# A minibinder against a Glycomyces DUF4188 protein

The binder covers a surface of the Glycomyces DUF4188 domain-containing protein formed by a helix, neighbouring strands and loops, where hydrophobic side chains lie beside several arginines. All structures and binding effects here are computed, and no binder has been made or tested.

Target sequence: MAKVRPGRVVVDYGEAVVVFTGGIRINRLWKVGKWVPVLVALRRILRELASDPELGLLDSRFALSGRVVMVVQYWRSGDHLEEYAHSQERLHRGFWKWFNQSVKDNGDVGLWHELYQVPAGAFETSYFNMPPFGLARATKEKEAARTDPDDHGHGHHGHDHHRGAVPDGA

Starting binder, 85 residues: MSKSERKLMLAFMKRMYKRLKKTNPEEAERLQQIIERFESSGEDSVEEFFEFLQQAFPQADDDFDSQLEAFMDLLEEFLELLEKA

Computed backbone of the complex, before any changes:
């Protein structure tokens, strides 16, 4: 279980990130023969991505809400995501053909995705009494420095890293 | 719901019951009652089963929480049964 970290955490991450959100809605719950294989396929994809950081996924969160199964993912770049998606289509053509014809086109499952390309610095974060979560987990940020993001300037010279290494006090 | 869909749904519920009985007998007993209602009436119990799922498997803080992983293991086992049929 991830531990709650008391106090305030903010992310200081200097690169662009791509955020993918997507998932399925199980429109006909009794059709377990349709949606179970889809969820298993999703699990296998998530495990593969977790096992190889070179594929470009920084973090993924799987959530269930009623009939909705969704993921929120943070990617190093859109190119990484696109390359991975294409490789999945090539390697697993039979599954995707079955899915399109037997699941999606019949209306048994709804499908959506949204992709957001976020430039470096175009995000704002705050976490209070949270475990590592969201973008903070994706960028592997430690607990925040003692104040706020404005203290990020000490990284320019390297000589002041000692001040930035002070553990977050809450 | 077709006869084959009903059979698959029942098989899914019973497989979940078998796993749950080992780890949480109180929840397994609740599921057994849902299964019995499903056998007698059908579609109303499908919604009841999914409400049970949401309560019996509390939200994981990550995709790999042990309770979520156990649920996904069940789904993989069930998929193997579907492929053999």
């Amino acid at each position: 279980m991830a531990k709650v970290r008391p106090g305030r955490v903010v992310v200081d991450y200097g690169e662009a990130v791509v955020v993918f959100t997507g998932g399925i809605r199980i429109n006909r719950l009794w059709k377990v023969g349709k949606w179970v294989p889809v969820l298993v396929a999703l699990r296998r994809i998530l495990r593969e991505l977790a096992s190889d950081p070179e594929l470009g996924l920084l973090d993924s969160r799987f959530a269930l809400s009623g009939r909705v199964v969704m993921v929120v993912q943070y990617w190093r770049s859109g190119d990484h995501l696109e390359e991975y998606a294409h490789s999945q289509e090539r390697l697993h053509r039979g599954f995707w053909k079955w899915f399109n014809q037997s699941v999606k086109d019949n209306g048994d499952v709804g499908l959506w995705h949204e992709l957001y390309q976020v430039p470096a610095g175009a995000f704002e974060t705050s976490y209070f009494n949270m475990p590592p979560f969201g973008l903070a987990r994706a960028t592997k940020e430690k607990e925040a420095a003692r104040t706020d993001p404005d203290d990020h300037g000490h990284g320019h010279h390297g000589h002041d890293h000692h001040r930035g290494a002070v553990p977050d006090g809450a | 719901m077709s006869k084959s869909e009903r059979k698959l749904m029942l098989a899914f519920m019973k497989r979940m019951y078998k796993r749950l009985k080992k780890t949480n007998p109180e929840e397994a007993e609740r599921l057994q009652q849902i299964i019995e209602r499903f056998e007698s009436s059908g579609e109303d119990s499908v919604e009841e089963f999914f409400e049970f799922l949401q309560q019996a498997f509390p939200q994981a803080d990550d995709d790999f929480d042990s309770q979520l992983e156990a649920f996904m293991d069940l789904l993989e086992e069930f998929l193997e049964l579907l492929e053999k049929a």

Each design adds changes to the running best, initially the starting binder, and is compared with it.

## 1. F12Y, M72F and L75G

With F12Y, M72F and L75G, the design is predicted to bind better and becomes the running best. Binder Tyr12 adds target Val36 to its contacts with Val32 and Trp35. Phe72 keeps target Leu39 and Arg43 and reaches Phe62, though a backbone hydrogen bond to Arg43 disappears. Gly75 largely relinquishes target Val36 and Leu39, while binder Phe71 gains Trp35 and Leu39. Aromatic rings may cover this hydrophobic patch better, but no change can be credited alone.

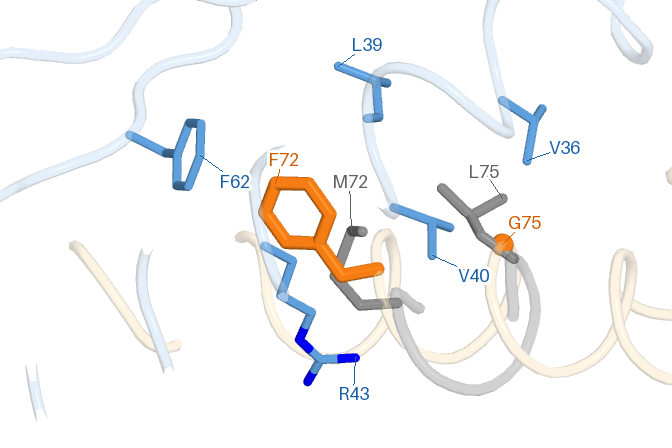
M72F and L75G near target Val36, Leu39, Arg43 and Phe62, with old side chains gray, new ones orange and target residues blue. These views use one predicted model apiece and draw its polar contacts as dashes; the text follows the consensus of the predictions, so the two can differ.

## 2. L8K and D73A

L8K and D73A give a design predicted to bind far worse. No reliable binding mode emerges. Ala73 cannot make aspartate's salt bridge to target Arg43, and Lys8 puts a charge where leucine grazed target Val32 and Gly33. Either could be responsible.

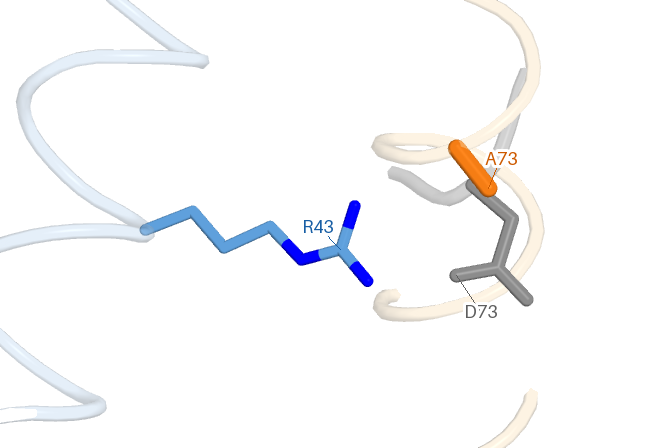
D73A beside target Arg43.

## 3. F50Y and F64Q

The pair F50Y and F64Q is predicted to bind better, and both changes enter the running best. On binder helix 3, Tyr50 retains target Ile26, Leu29 and Arg67 and adds a hydrogen bond to the Gly66 backbone. Gln64 gives up phenylalanine's contact with target Phe133 and only brushes Arg61. The new hydroxyl is a plausible, though not isolated, source of the gain.

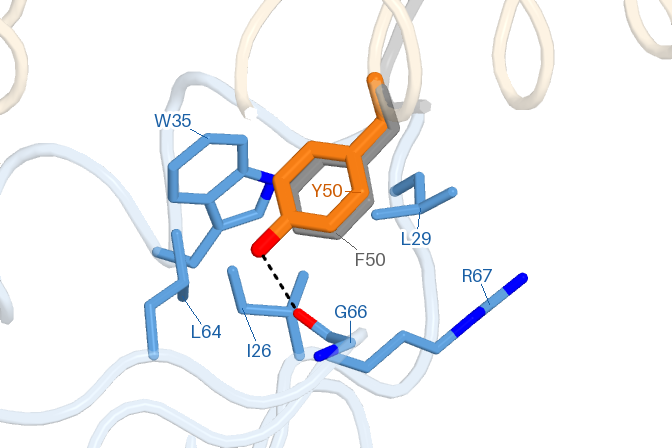
F50Y among target Ile26, Leu29, Gly66 and Arg67.

## 4. M1Y, M9L and A60P

Combining M1Y, M9L and A60P yields a design predicted to bind far worse. Its placement is uncertain. Both binder methionines previously rested against target Trp30, and Met9 also met Val32. Ala60 had no persistent contact, although proline could reshape its loop.

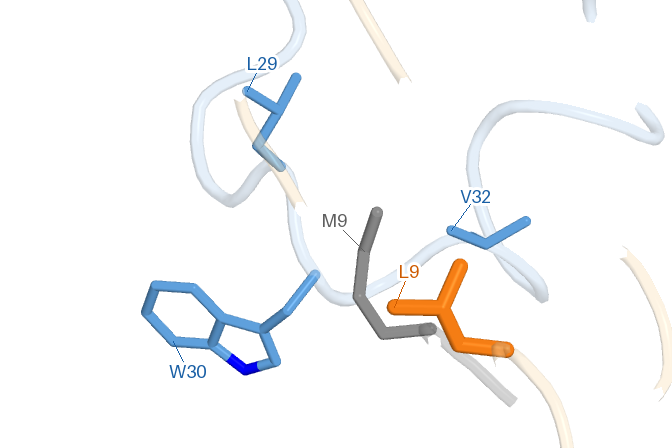
M9L near target Leu29, Trp30 and Val32.

## 5. Q55K, P58T and L79V

Q55K, P58T and L79V leave predicted binding about the same, and are not carried forward. Binder position 55 stays clear of the target, and Thr58 only skims target Leu64. The shorter Val79 holds target Pro37 and Val40 but loses Val36. Binder Asp65 and Phe71 also lose target Arg61 and Trp35, respectively, at no evident net cost.

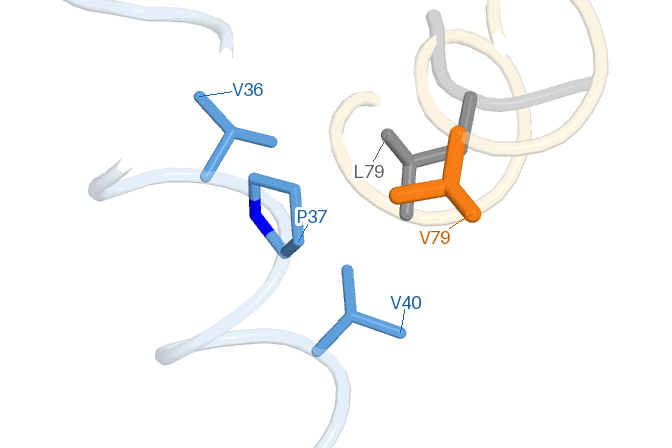
L79V beside target Val36, Pro37 and Val40.

## 6. L68W and F72E

With L68W and F72E, the binder is predicted to bind far worse. It also shifts on the target. Trp68 meets target Arg43 and Phe62, abandoning Ala63 and Leu64. Glu72 trades the ring's contacts for a salt bridge to target Arg47, which apparently cannot offset the disrupted hydrophobic fit.

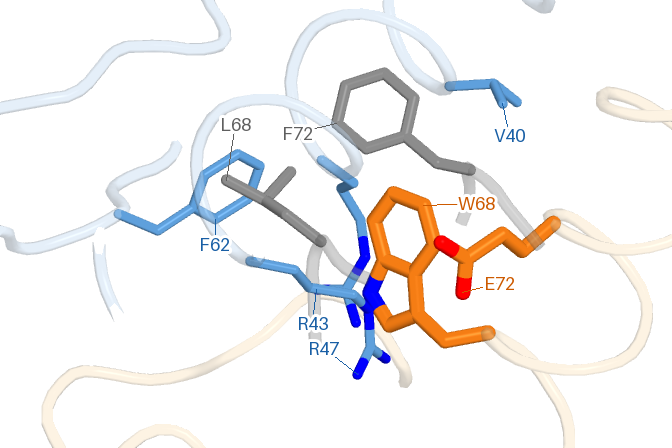
F72E and L68W near target Arg43, Arg47 and Phe62, with the old binder overlaid on the new pose.

## 7. M9L and Y50F

The design carrying M9L and Y50F is predicted to bind far worse. Binder Leu9 still touches target Trp30 and Val32, so its contacts reveal no penalty. Phe50 loses target Ile26 and the hydrogen bond to Gly66, consistent with a useful hydroxyl, although M9L may contribute too.

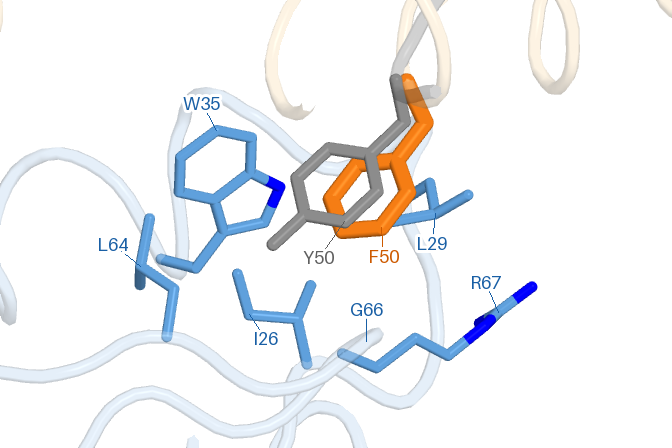
Y50F near target Ile26, Leu29, Gly66 and Arg67.

## 8. E47N, L68A and E76D

Together, E47N, L68A and E76D make a design predicted to bind far worse. The model cannot place it convincingly. Asn47 removes the charge paired with target Arg67, Ala68 shrinks the side chain covering target Phe62, Ala63 and Leu64, and Asp76 shortens the reach toward target Arg43 and Arg44.

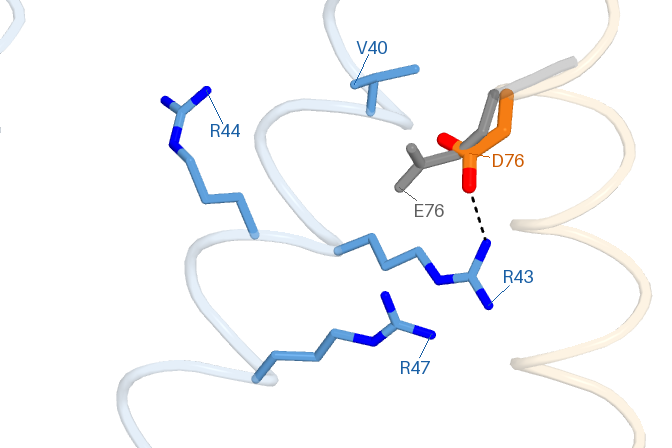
E76D near target Val40, Arg43, Arg44 and Arg47.

## 9. E69W, G75V and E76P

After E69W, G75V and E76P, the design is predicted to bind far worse. No dependable complex results. The replaced glutamates formed salt bridges with target Arg43, Arg44 and Arg47. Proline may also distort binder helix 4, and Val75 adds bulk near target Val36 and Val40.

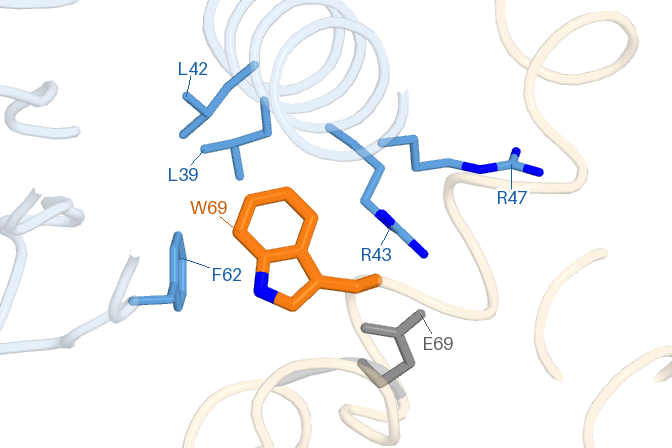
E69W near target Arg43, Arg47 and Phe62.

## 10. E69D and L79V

E69D with L79V is predicted to bind worse. Binder Asp69 preserves the salt bridges to target Arg43 and Arg47, while Val79 again loses target Val36. Design 5 tolerated L79V, which casts suspicion on the shorter acid, though its own contacts do not explain the decline.

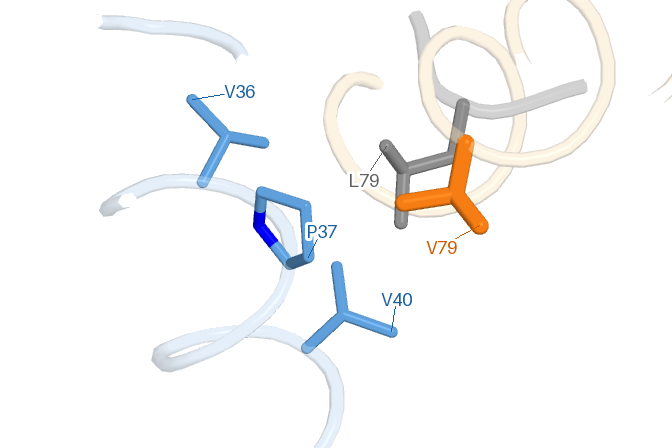
L79V against target Val36, Pro37 and Val40.

## 11. Y50W, Q54Y and L68K

Introducing Y50W, Q54Y and L68K gives a binder predicted to bind far worse. Trp50 reaches target Trp35 but loses Arg67 and the Gly66 hydrogen bond. Tyr54 also leaves Gly66, and Lys68 retains only target Phe62. Larger rings may fit this target loop poorly, and lysine may be ill suited to the hydrophobic strand.

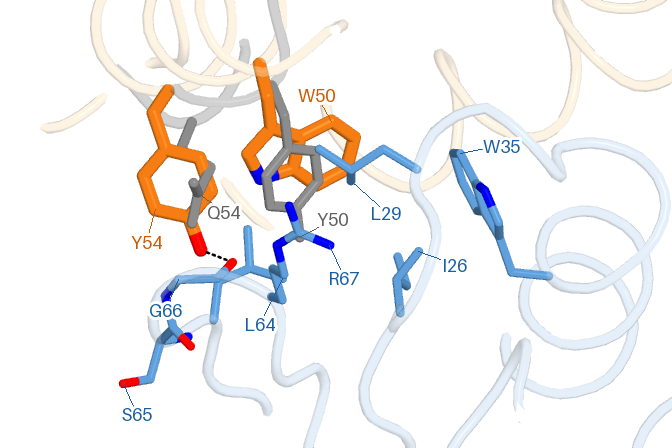
Y50W and Q54Y near target Leu29, Trp35, Leu64, Gly66 and Arg67.

## 12. L8S, Y12M and L79F

The L8S, Y12M and L79F design is predicted to bind far worse. Binder Ser8, like leucine, makes only glancing contact. Met12 keeps target Val32 but loses Trp35 and Val36, and Phe79 also misses Val36. Thinner coverage of the target helix may explain the result.

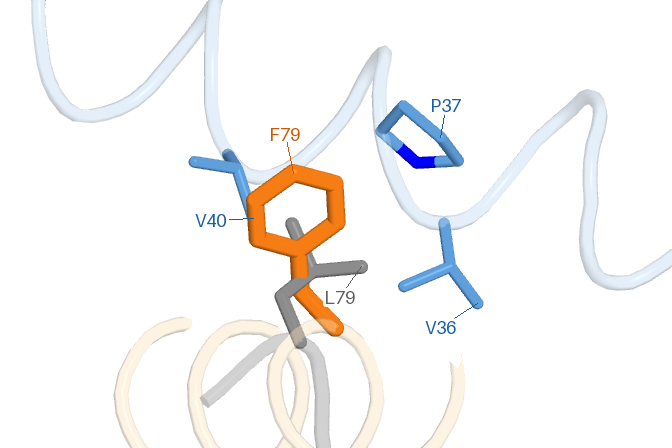
L79F beside target Val36, Pro37 and Val40.

## 13. E47L, D62L and F72L

With E47L, D62L and F72L in place, the design is predicted to bind far worse. Binder Leu47 keeps target Leu29 but cannot pair with Arg67, and Leu62 loses a faint contact with target Met1. Leu72 gains target Val40 and a backbone hydrogen bond to Arg43 but no longer reaches Phe62. The lost charge and ring are both plausible causes.

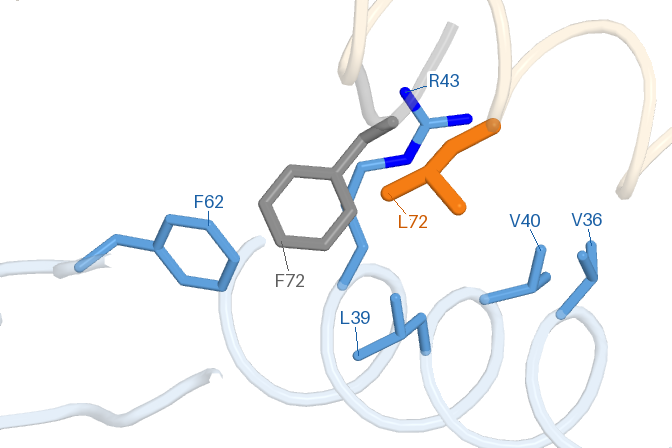
F72L among target Leu39, Val40, Arg43 and Phe62.

## 14. E5D, M9W and F72Y

E5D, M9W and F72Y produce a design predicted to bind far worse. Binder Asp5 loses the hydrogen bond to target Trp30 and the salt bridge to Lys31, and Tyr72 retains only target Arg43. Trp9 adds target Leu29, Trp35 and a hydrogen bond to the Trp30 backbone, but may displace binder Tyr12, which loses Val32, Trp35 and Val36.

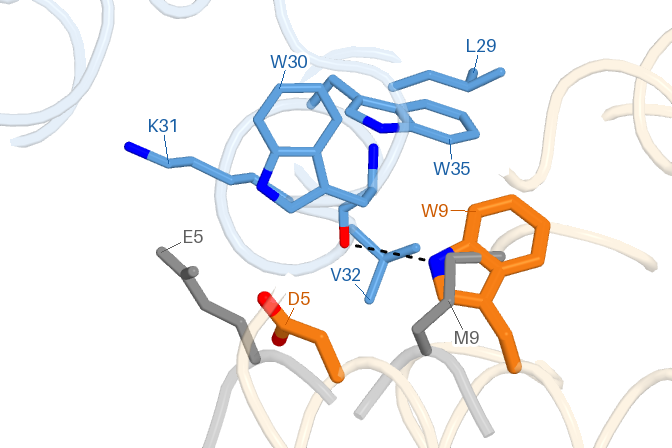
M9W and E5D near target Leu29, Trp30, Lys31, Val32 and Trp35.

## 15. L68I and A85Q

Predicted binding is essentially unchanged by L68I and A85Q, so the running best stands. Binder Ile68 loses target Ala63 but keeps Phe62 and Leu64, suggesting that a similarly sized aliphatic group suffices. Terminal position 85 has no lasting target contact before or after.

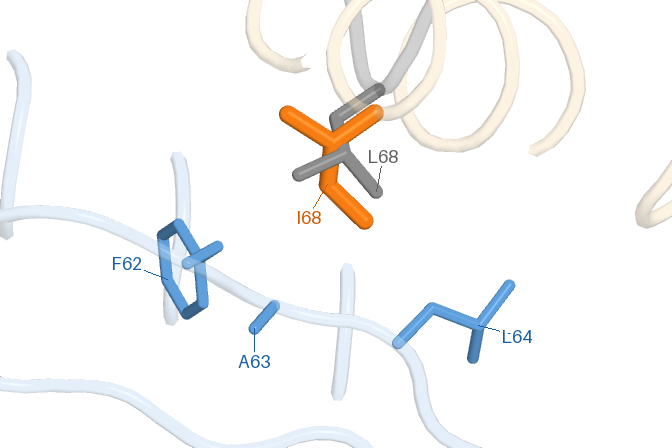
L68I beside target Phe62, Ala63 and Leu64.

## 16. Y50F and E69D

Paired, Y50F and E69D are predicted to bind worse. Binder Phe50 again forfeits the hydrogen bond to target Gly66. Asp69 keeps its salt bridge to target Arg43 but loses the backbone hydrogen bond there and the link to Arg47. Their separate costs remain unresolved.

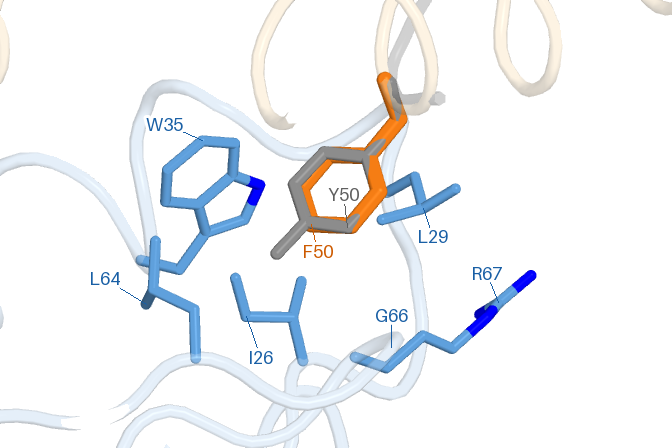
Y50F beside target Ile26, Leu29, Gly66 and Arg67.

## What the target favors

The overall best is design 3, carrying F12Y, F50Y, F64Q, M72F and L75G. It has a confidently modelled interface and is predicted to bind far better than the starting binder.

Final sequence: MSKSERKLMLAYMKRMYKRLKKTNPEEAERLQQIIERFESSGEDSVEEFYEFLQQAFPQADDDQDSQLEAFFDLGEEFLELLEKA

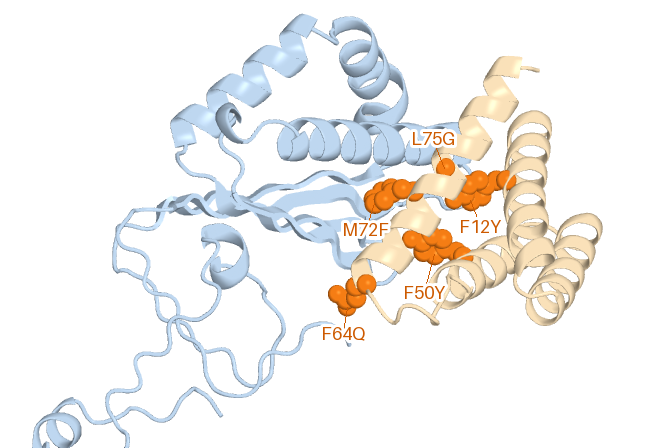
The final complex, with the target pale blue, the binder pale orange and side chains that differ from the start as orange spheres.

Because changes came in groups, individual preferences are inferences. The predictions favor hydrophobic coverage of the target helix and adjoining strand: binder Tyr12 against Val32, Trp35 and Val36, Phe71 and Phe72 around Leu39, and Phe78 and Leu79 along Val32 to Val40. Binder position 68 suits leucine or isoleucine against target Phe62 and Leu64. At the target loops, binder Met9 meets Trp30, while Tyr50 combines a ring against Leu29 with a hydrogen bond to Gly66.

They also favor acids facing the target's basic residues: binder Glu5 at Lys31, Glu47 at Arg67, and Glu69, Asp73 and Glu76 around Arg43, Arg44 and Arg47. They argue against removing or shortening these acids, dropping the Tyr50 hydroxyl, replacing Met9 or Phe72, and putting charge or tryptophan at binder position 68.